# Fitting a minibinder to zebrafish C2orf76

How does a small helical protein grip a surface that mixes charged side chains, which favor water, with proline and aromatic rings, which favor burial? That is the problem posed by this site on the UPF0538 protein C2orf76 homolog from Danio rerio.

Target sequence: MMCDRAVLTVRLVRSFEHRNFKPLVFKDVNLDQTVDEFISFVKQDISVRAGLPPPFRKFDYDTLKIIHQAHGAKTNELVMSLEDDEKLILREGCRLRACGVANETELAFFKMTDYIKFKADPHSEW

Starting 93-residue minibinder: QKLSEDQMKKLIDIYIVSLYDRNDKYEYLSRVYKKYGDKAIKEIEKLVKKNAKYYKKELKKDYEELVKKKGLSKEQAENLKKETEEVIKILEN

Predicted structure:
């Protein structure tokens, strides 16, 4: 079976309101793996990634959401859109391709409790 | 604009992370200046200096946890140690 080769951007989000994030590129991503498998892979990769500060390596990211749709992303004030969570948040047990992930997809990787708090009162510090 | 204790704590957390990369530090302080002015920058630096011993301990703890728990190679651990020591030097000044 030939694995599909995708390039994904993962935006590591430590803070929504302060836009404290770092984008990382992952090449040769198998889109037929599960969300759980990809999360584990990303966490392992960032733990040893040179140039990534320890607080970004240690942060407890738990949720992936598709953040980029070039023609649908007209408001650029936020780290990602706050809409369509049911479609865009990657579900546990789902395969990346089945969740809508394709080559060149951008994902936010964040802590769900931080996201819920931010959605209740979305205010950018800058 | 006045900052709450919780807001200042968050700004300091991000400031400490920014010390790992000089460009991150400059970009971050520019954002703080635009939003809150020079007084906020001075307060951040004052509180970080006042609590330098605590932050140095936390930086060392971060390094040790990654080395022990993340399976770093010898070279990766040495590079991370070097990066951590550089941030600690900034806190000592």
């Amino acid at each position: 079976m030939m694995c599909d080769r995708a390039v994904l951007t993962v935006r590591l989000v430590r803070s929504f309101e302060h836009r404290n994030f770092k984008p990382l590129v992952f090449k040769d991503v198998n889109l037929d793996q599960t969300v759980d498998e990809f999360i584990s892979f990303v966490k392992q990769d960032i733990s040893v990634r040179a140039g990534l500060p320890p607080p970004f390596r240690k942060f407890d990211y738990d949720t992936l959401k598709i953040i980029h749709q070039a023609h649908g992303a007209k408001t650029n004030e936020l780290v990602m859109s706050l809409e369509d969570d049911e479609k865009l948040i990657l579900r546990e047990g789902c395969r990346l391709r089945a969740c809508g992930v394709a080559n060149e997809t951008e994902l936010a990787f964040f802590k769900m409790t931080d996201y819920i708090k931010f959605k209740a009162d979305p205010h950018s510090e800058w | 604009q006045k900052l709450s204790e919780d807001q200042m704590k968050k700004l300091i957390d991000i400031y400490i992370v920014s010390l790992y990369d000089r460009n991150d530090k400059y970009e971050y302080l520019s954002r703080v200046y635009k939003k809150y002015g020079d007084k906020a920058i001075k307060e951040i630096e004052k509180l970080v200096k006042k609590n330098a011993k605590y932050y140095k301990k936390e930086l060392k703890k971060d390094y040790e946890e990654l080395v022990k728990k993340k399976g770093l190679s010898k070279e990766q651990a040495e590079n991370l140690k070097k990066e951590t020591e550089e941030v600690i030097k900034i806190l000592e000044n």

Every structure and binding effect described here is computed, not measured. Edits always refer to the binder, and each mutant is built on and compared with the current lead, initially the starting design.

## Asp24Gln

Binder Asp24, in helix 2, forms a salt bridge with target Lys22. Can a neutral amide take its place?

Prediction: Computed binding goes down sharply. The mutant cannot be placed reliably on the target, so its contacts are unknown, but the charge pair probably matters.

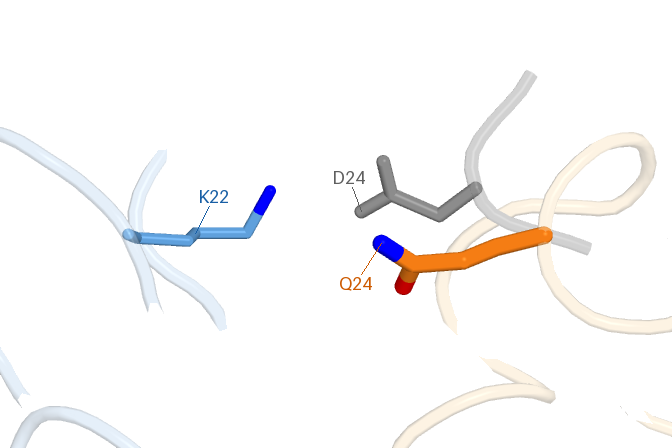
Asp24Gln beside target Lys22, with the old side chain gray, the new one orange and the target blue. These views use one predicted model apiece and draw its polar contacts as dashes; the discussion ignores those that don't recur across predictions.

## Tyr20Phe and Tyr36His

Binder Tyr20, in helix 1, rests on target Pro53 and Pro54, while Tyr36, in helix 2, hydrogen-bonds to target Glu125. What happens when both change?

Prediction: This is a poorer predicted binder. Phe20 still covers both prolines, but His36 finds no lasting partner, and binder Val32 leaves target Trp126. The missing hydrogen bond is a plausible cause, though neither edit is tested alone.

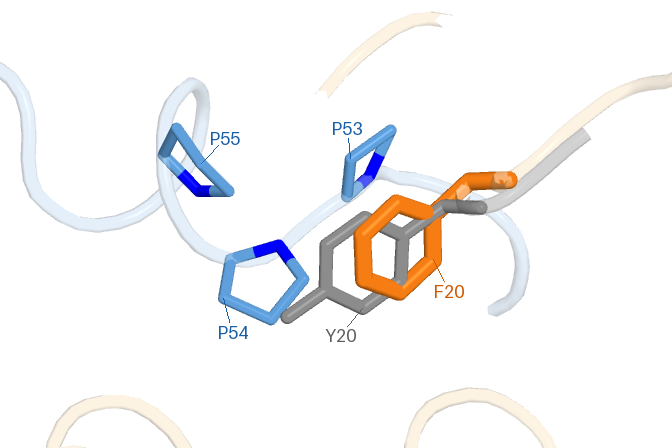
Tyr20Phe with target Pro53, Pro54 and Pro55.

## Gln7Glu

Binder Gln7, in helix 1, only grazes target Glu125. What does a negative charge do here?

Prediction: The edit is predicted to be damaging. Glu7 sits near the similarly charged Glu125, suggesting repulsion, although contacts also rearrange elsewhere.

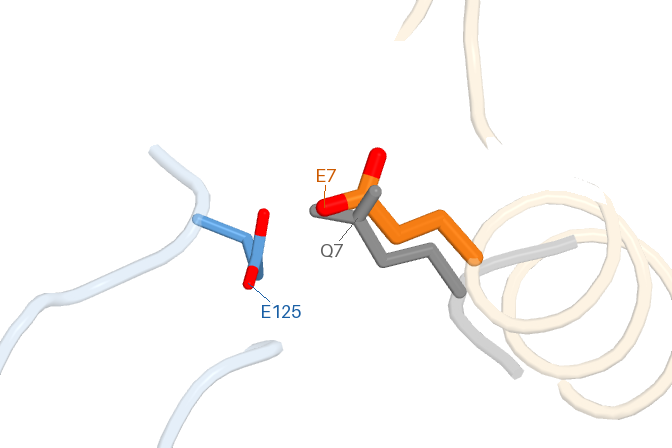
Gln7Glu with target Glu125.

## Ile14Leu

Binder Ile14, in helix 1, lies against target His18 and Asn20. Does moving its branch point matter?

Prediction: Computed binding goes up, and this mutant becomes the current lead. Leu14 keeps both partners and also reaches target Trp126. Branching farther from the backbone may fit this surface better, and leucine generally suits helices.

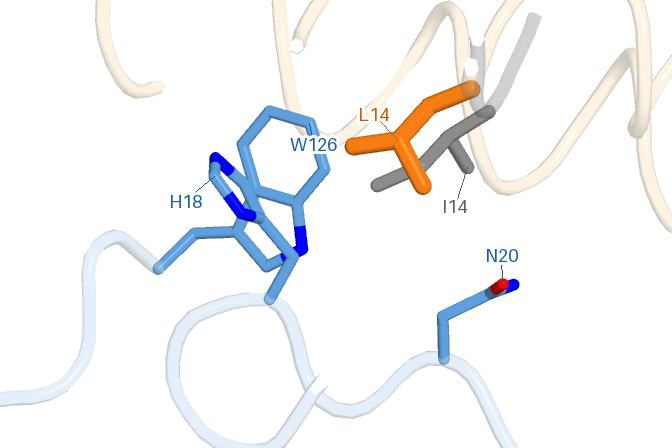
Ile14Leu with target His18, Asn20 and Trp126.

## Gln7Glu and Leu72Phe

Binder Gln7 skims target Glu125, and Leu72, in a binder loop, touches target Val48. How does the acid fare alongside a larger loop residue?

Prediction: The mutant is expected to be a weaker binder. Glu7 hydrogen-bonds to target His18 but remains near Glu125. Phe72 keeps the Val48 contact, while binder Lys70 leaves target Ser47. Either repulsion or bulk could be responsible.

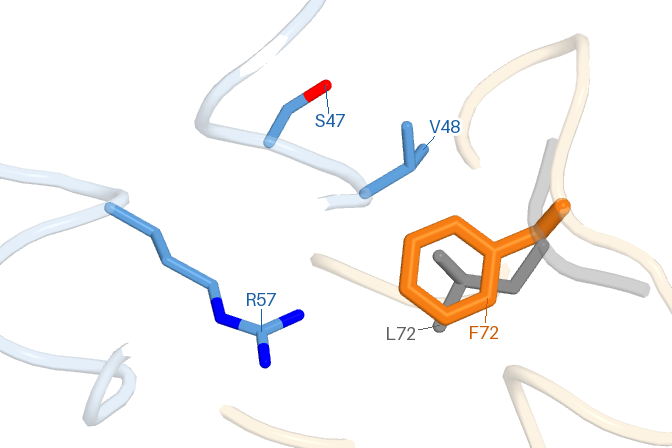
Leu72Phe with target Ser47, Val48 and Arg57.

## Lys10Gln

Binder Lys10, in helix 1, leans on target His18. Is its charge needed?

Prediction: The edit is predicted to be tolerated, with essentially no change, and is not carried forward. Gln10 retains the His18 contact and hydrogen-bonds to target Glu17, so a long, neutral polar side chain apparently serves about as well.

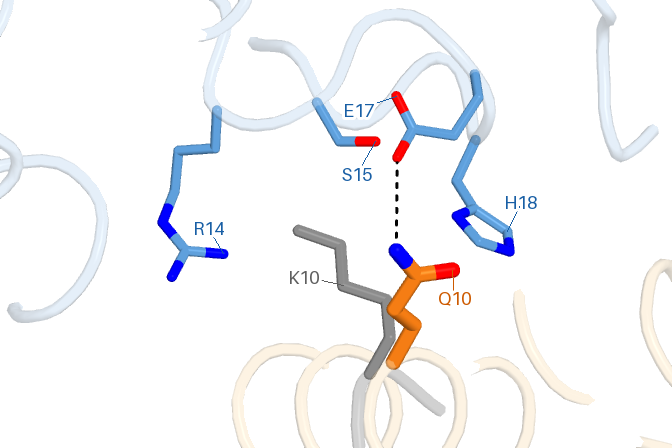
Lys10Gln with target Arg14, Ser15, Glu17 and His18.

## Gln7Glu and Tyr28Phe

Binder Gln7 brushes target Glu125, and Tyr28, in helix 2, meets target Trp126. What if the first gains a charge and the second loses its hydroxyl?

Prediction: Computed binding goes up slightly, and both edits enter the current lead. Phe28 stays on Trp126. Glu7 hydrogen-bonds to target His18 and touches Glu125, which gains a salt bridge with binder Lys35. Since Gln7Glu alone is unfavorable in the starting design, Phe28 may supply the gain, but it is never tested separately.

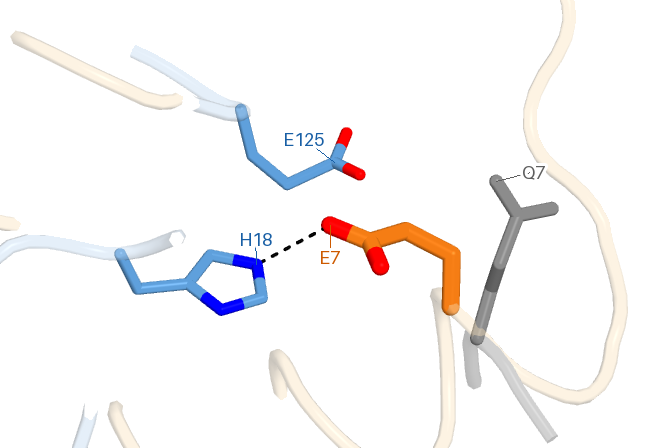
Gln7Glu with target His18 and Glu125.

## Asp38Lys, Leu59Ile and Gln76Asn

Binder Asp38 and Leu59, in helix 3, have no consistent target partners, while Gln76, in helix 4, touches target Val48. What comes of changing all three?

Prediction: The result is a better predicted binder, and all three edits join the current lead. The shorter Asn76 hydrogen-bonds to the Val48 backbone and contacts target Ala50, while Lys38 and Ile59 remain without partners. The new bond is an attractive explanation, but the other edits could act through overall charge or helix packing.

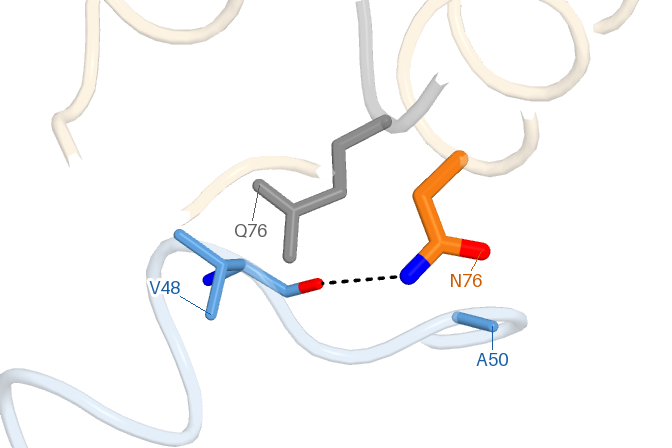
Gln76Asn with target Val48 and Ala50.

## Glu7Gln and Val32Trp

Binder Glu7 contacts target His18 and Glu125, and Val32, in helix 2, sits against target Trp126. What follows from restoring glutamine and enlarging the valine?

Prediction: This mutant is expected to be a much weaker binder. It shifts on the target: Trp32 meets His18 instead, Gln7 has no stable contact, and binder Leu11 loses Trp126. The indole probably cannot fit where valine does.

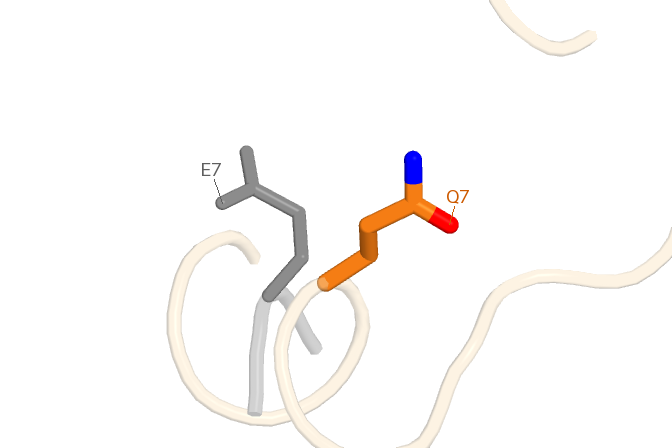
Glu7Gln, with the old binder overlaid on the new pose and no target residue near enough to draw.

## Glu7Gln and Leu14Gln

Binder Glu7 hydrogen-bonds to target His18, and Leu14 nestles against target His18 and Asn20. Would glutamines suit these polar neighbors?

Prediction: Computed binding goes down. Gln14 keeps both partners and adds a hydrogen bond to Asn20, while Gln7 loses its bond to His18. The added bond may not repay the cost of taking an amide out of water, though either edit could contribute.

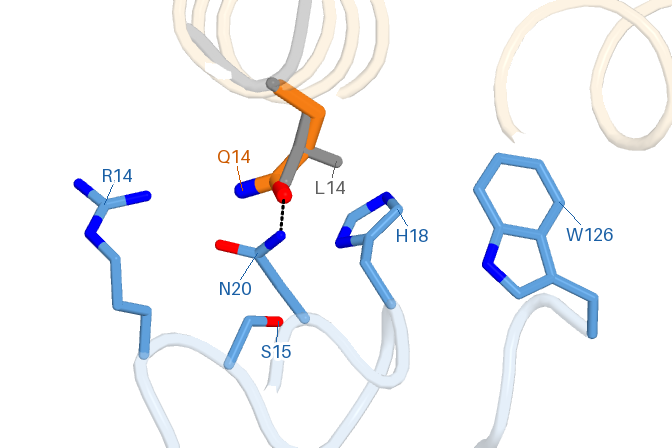
Leu14Gln with target Arg14, Ser15, His18, Asn20 and Trp126.

## Leu72Phe

Binder Leu72 rests on target Val48. What does phenylalanine do in this loop as the only edit?

Prediction: It is predicted to be damaging. Phe72 touches target Ser47 as well as Val48, but binder Lys70 loses a backbone hydrogen bond to target Gln44. The ring may disturb the loop, which would fit both mutants carrying it.

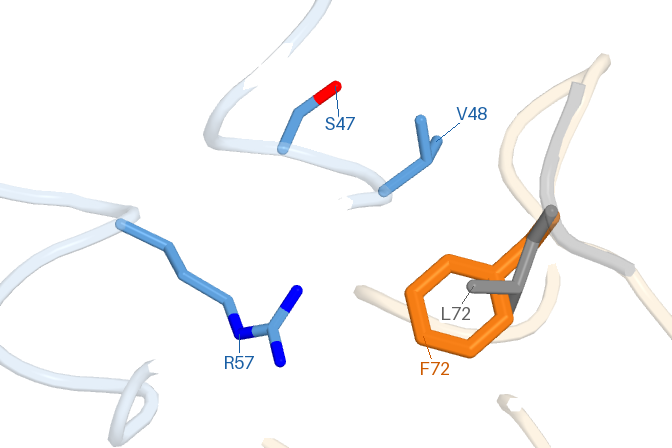
Leu72Phe with target Ser47, Val48 and Arg57.

## Glu7Tyr and Phe28Leu

Binder Glu7 lies against target His18 and Glu125, and Phe28 against target Trp126. What if one position gains a ring and the other gives one up?

Prediction: The mutant is a poorer predicted binder. Tyr7 hydrogen-bonds to both His18 and Glu125, and Leu28 still touches Trp126, but binder Lys10 loses target Glu17 and His18. Tyrosine may displace that lysine, or leucine may cover the tryptophan less well.

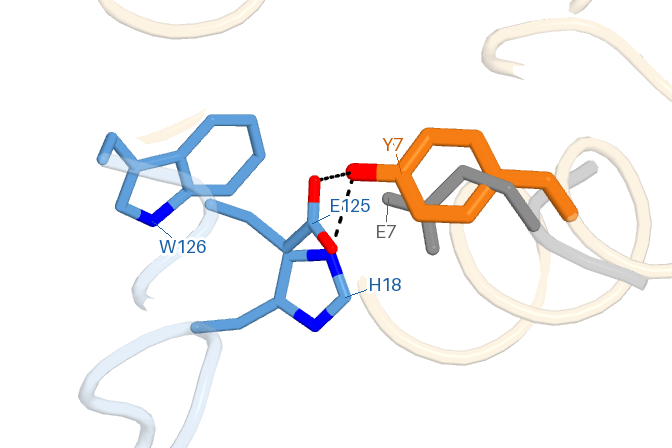
Glu7Tyr with target His18, Glu125 and Trp126.

## Val17Tyr

Binder Val17, in helix 1, contacts target Pro55 and Phe56. How does an aromatic side chain fare among these rings?

Prediction: Computed binding goes down steeply. Tyr17 keeps Pro55 but loses Phe56, and the salt bridges from binder Lys10 and Asp13 to target Glu17 and Arg14 disappear. The extra bulk likely pushes helix 1 out of position.

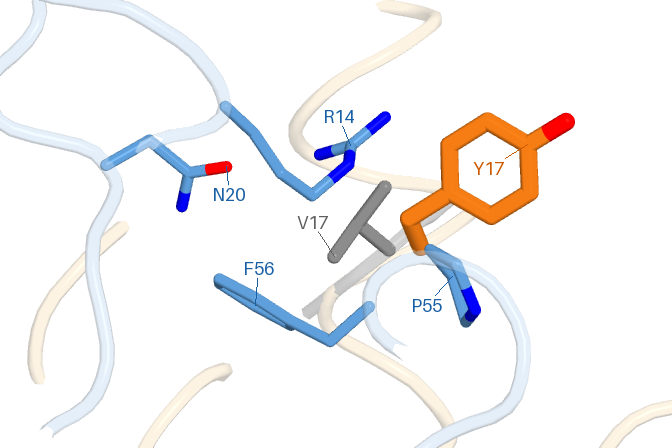
Val17Tyr with target Arg14, Asn20, Pro55 and Phe56.

## Leu14Ile and Asp62Leu

Binder Leu14 touches target His18 and Asn20, while Asp62, in helix 3, pairs with target Lys58. What results from restoring isoleucine and trading that salt bridge for a hydrocarbon?

Prediction: Computed binding is about unchanged, and neither edit is kept. Ile14 touches only His18, while Leu62 lies against target Pro54, Pro55 and Lys58. Given the earlier preference for Leu14, this added nonpolar contact may offset a loss at position 14.

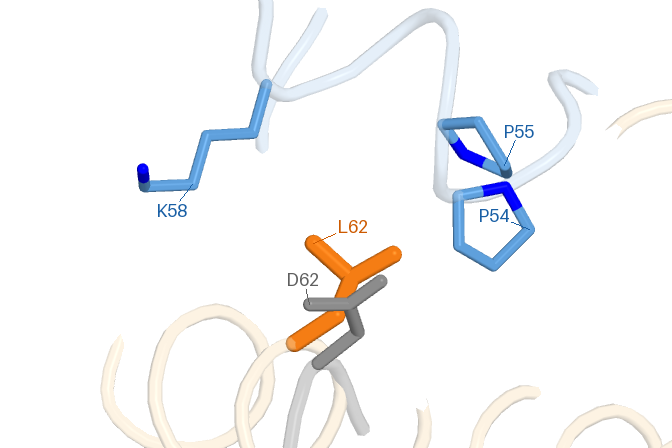
Asp62Leu with target Pro54, Pro55 and Lys58.

## What this target wants

The best design carries Gln7Glu, Ile14Leu, Tyr28Phe, Asp38Lys, Leu59Ile and Gln76Asn. It is expected to be a much stronger binder than the starting design, and its interface is modelled with confidence.

Final sequence: QKLSEDEMKKLIDLYIVSLYDRNDKYEFLSRVYKKYGKKAIKEIEKLVKKNAKYYKKEIKKDYEELVKKKGLSKENAENLKKETEEVIKILEN

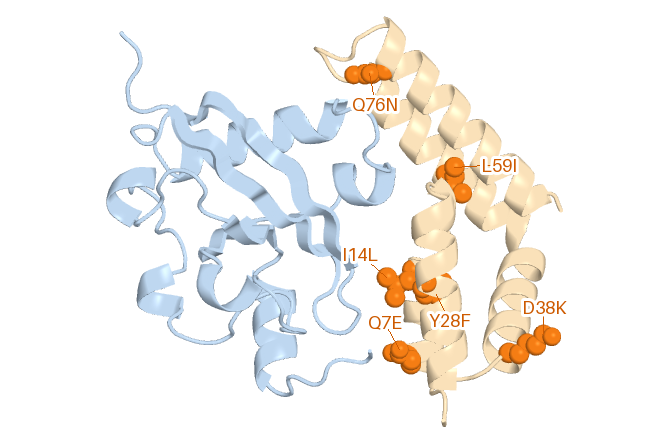
The whole final complex, with the target pale blue, the binder pale orange and side chains that differ from the start as orange spheres.

The predictions favor closely fitted nonpolar side chains on the binder. Leu14 suits target His18 and Asn20, and compact Val17 suits target Pro55 and Phe56. Binder Leu11, Phe28 and Val32 gather around target Trp126, while binder Tyr20 covers the target's run of prolines.

Around these, they favor an acid at binder position 24 facing target Lys22, and possibly a short amide at 76 for the backbone of target Val48. Binder Asp13 and Lys35 also form salt bridges, though neither is edited. The charges at binder positions 10 and 62 appear replaceable, and Glu7 has no demonstrated benefit of its own.

The predictions disfavor neutralizing binder Asp24 and placing large rings at 17, 72 and probably 32. More tentatively, they disfavor a polar residue at 14 and the loss of Tyr36. Judge each new contact together with the contacts it displaces.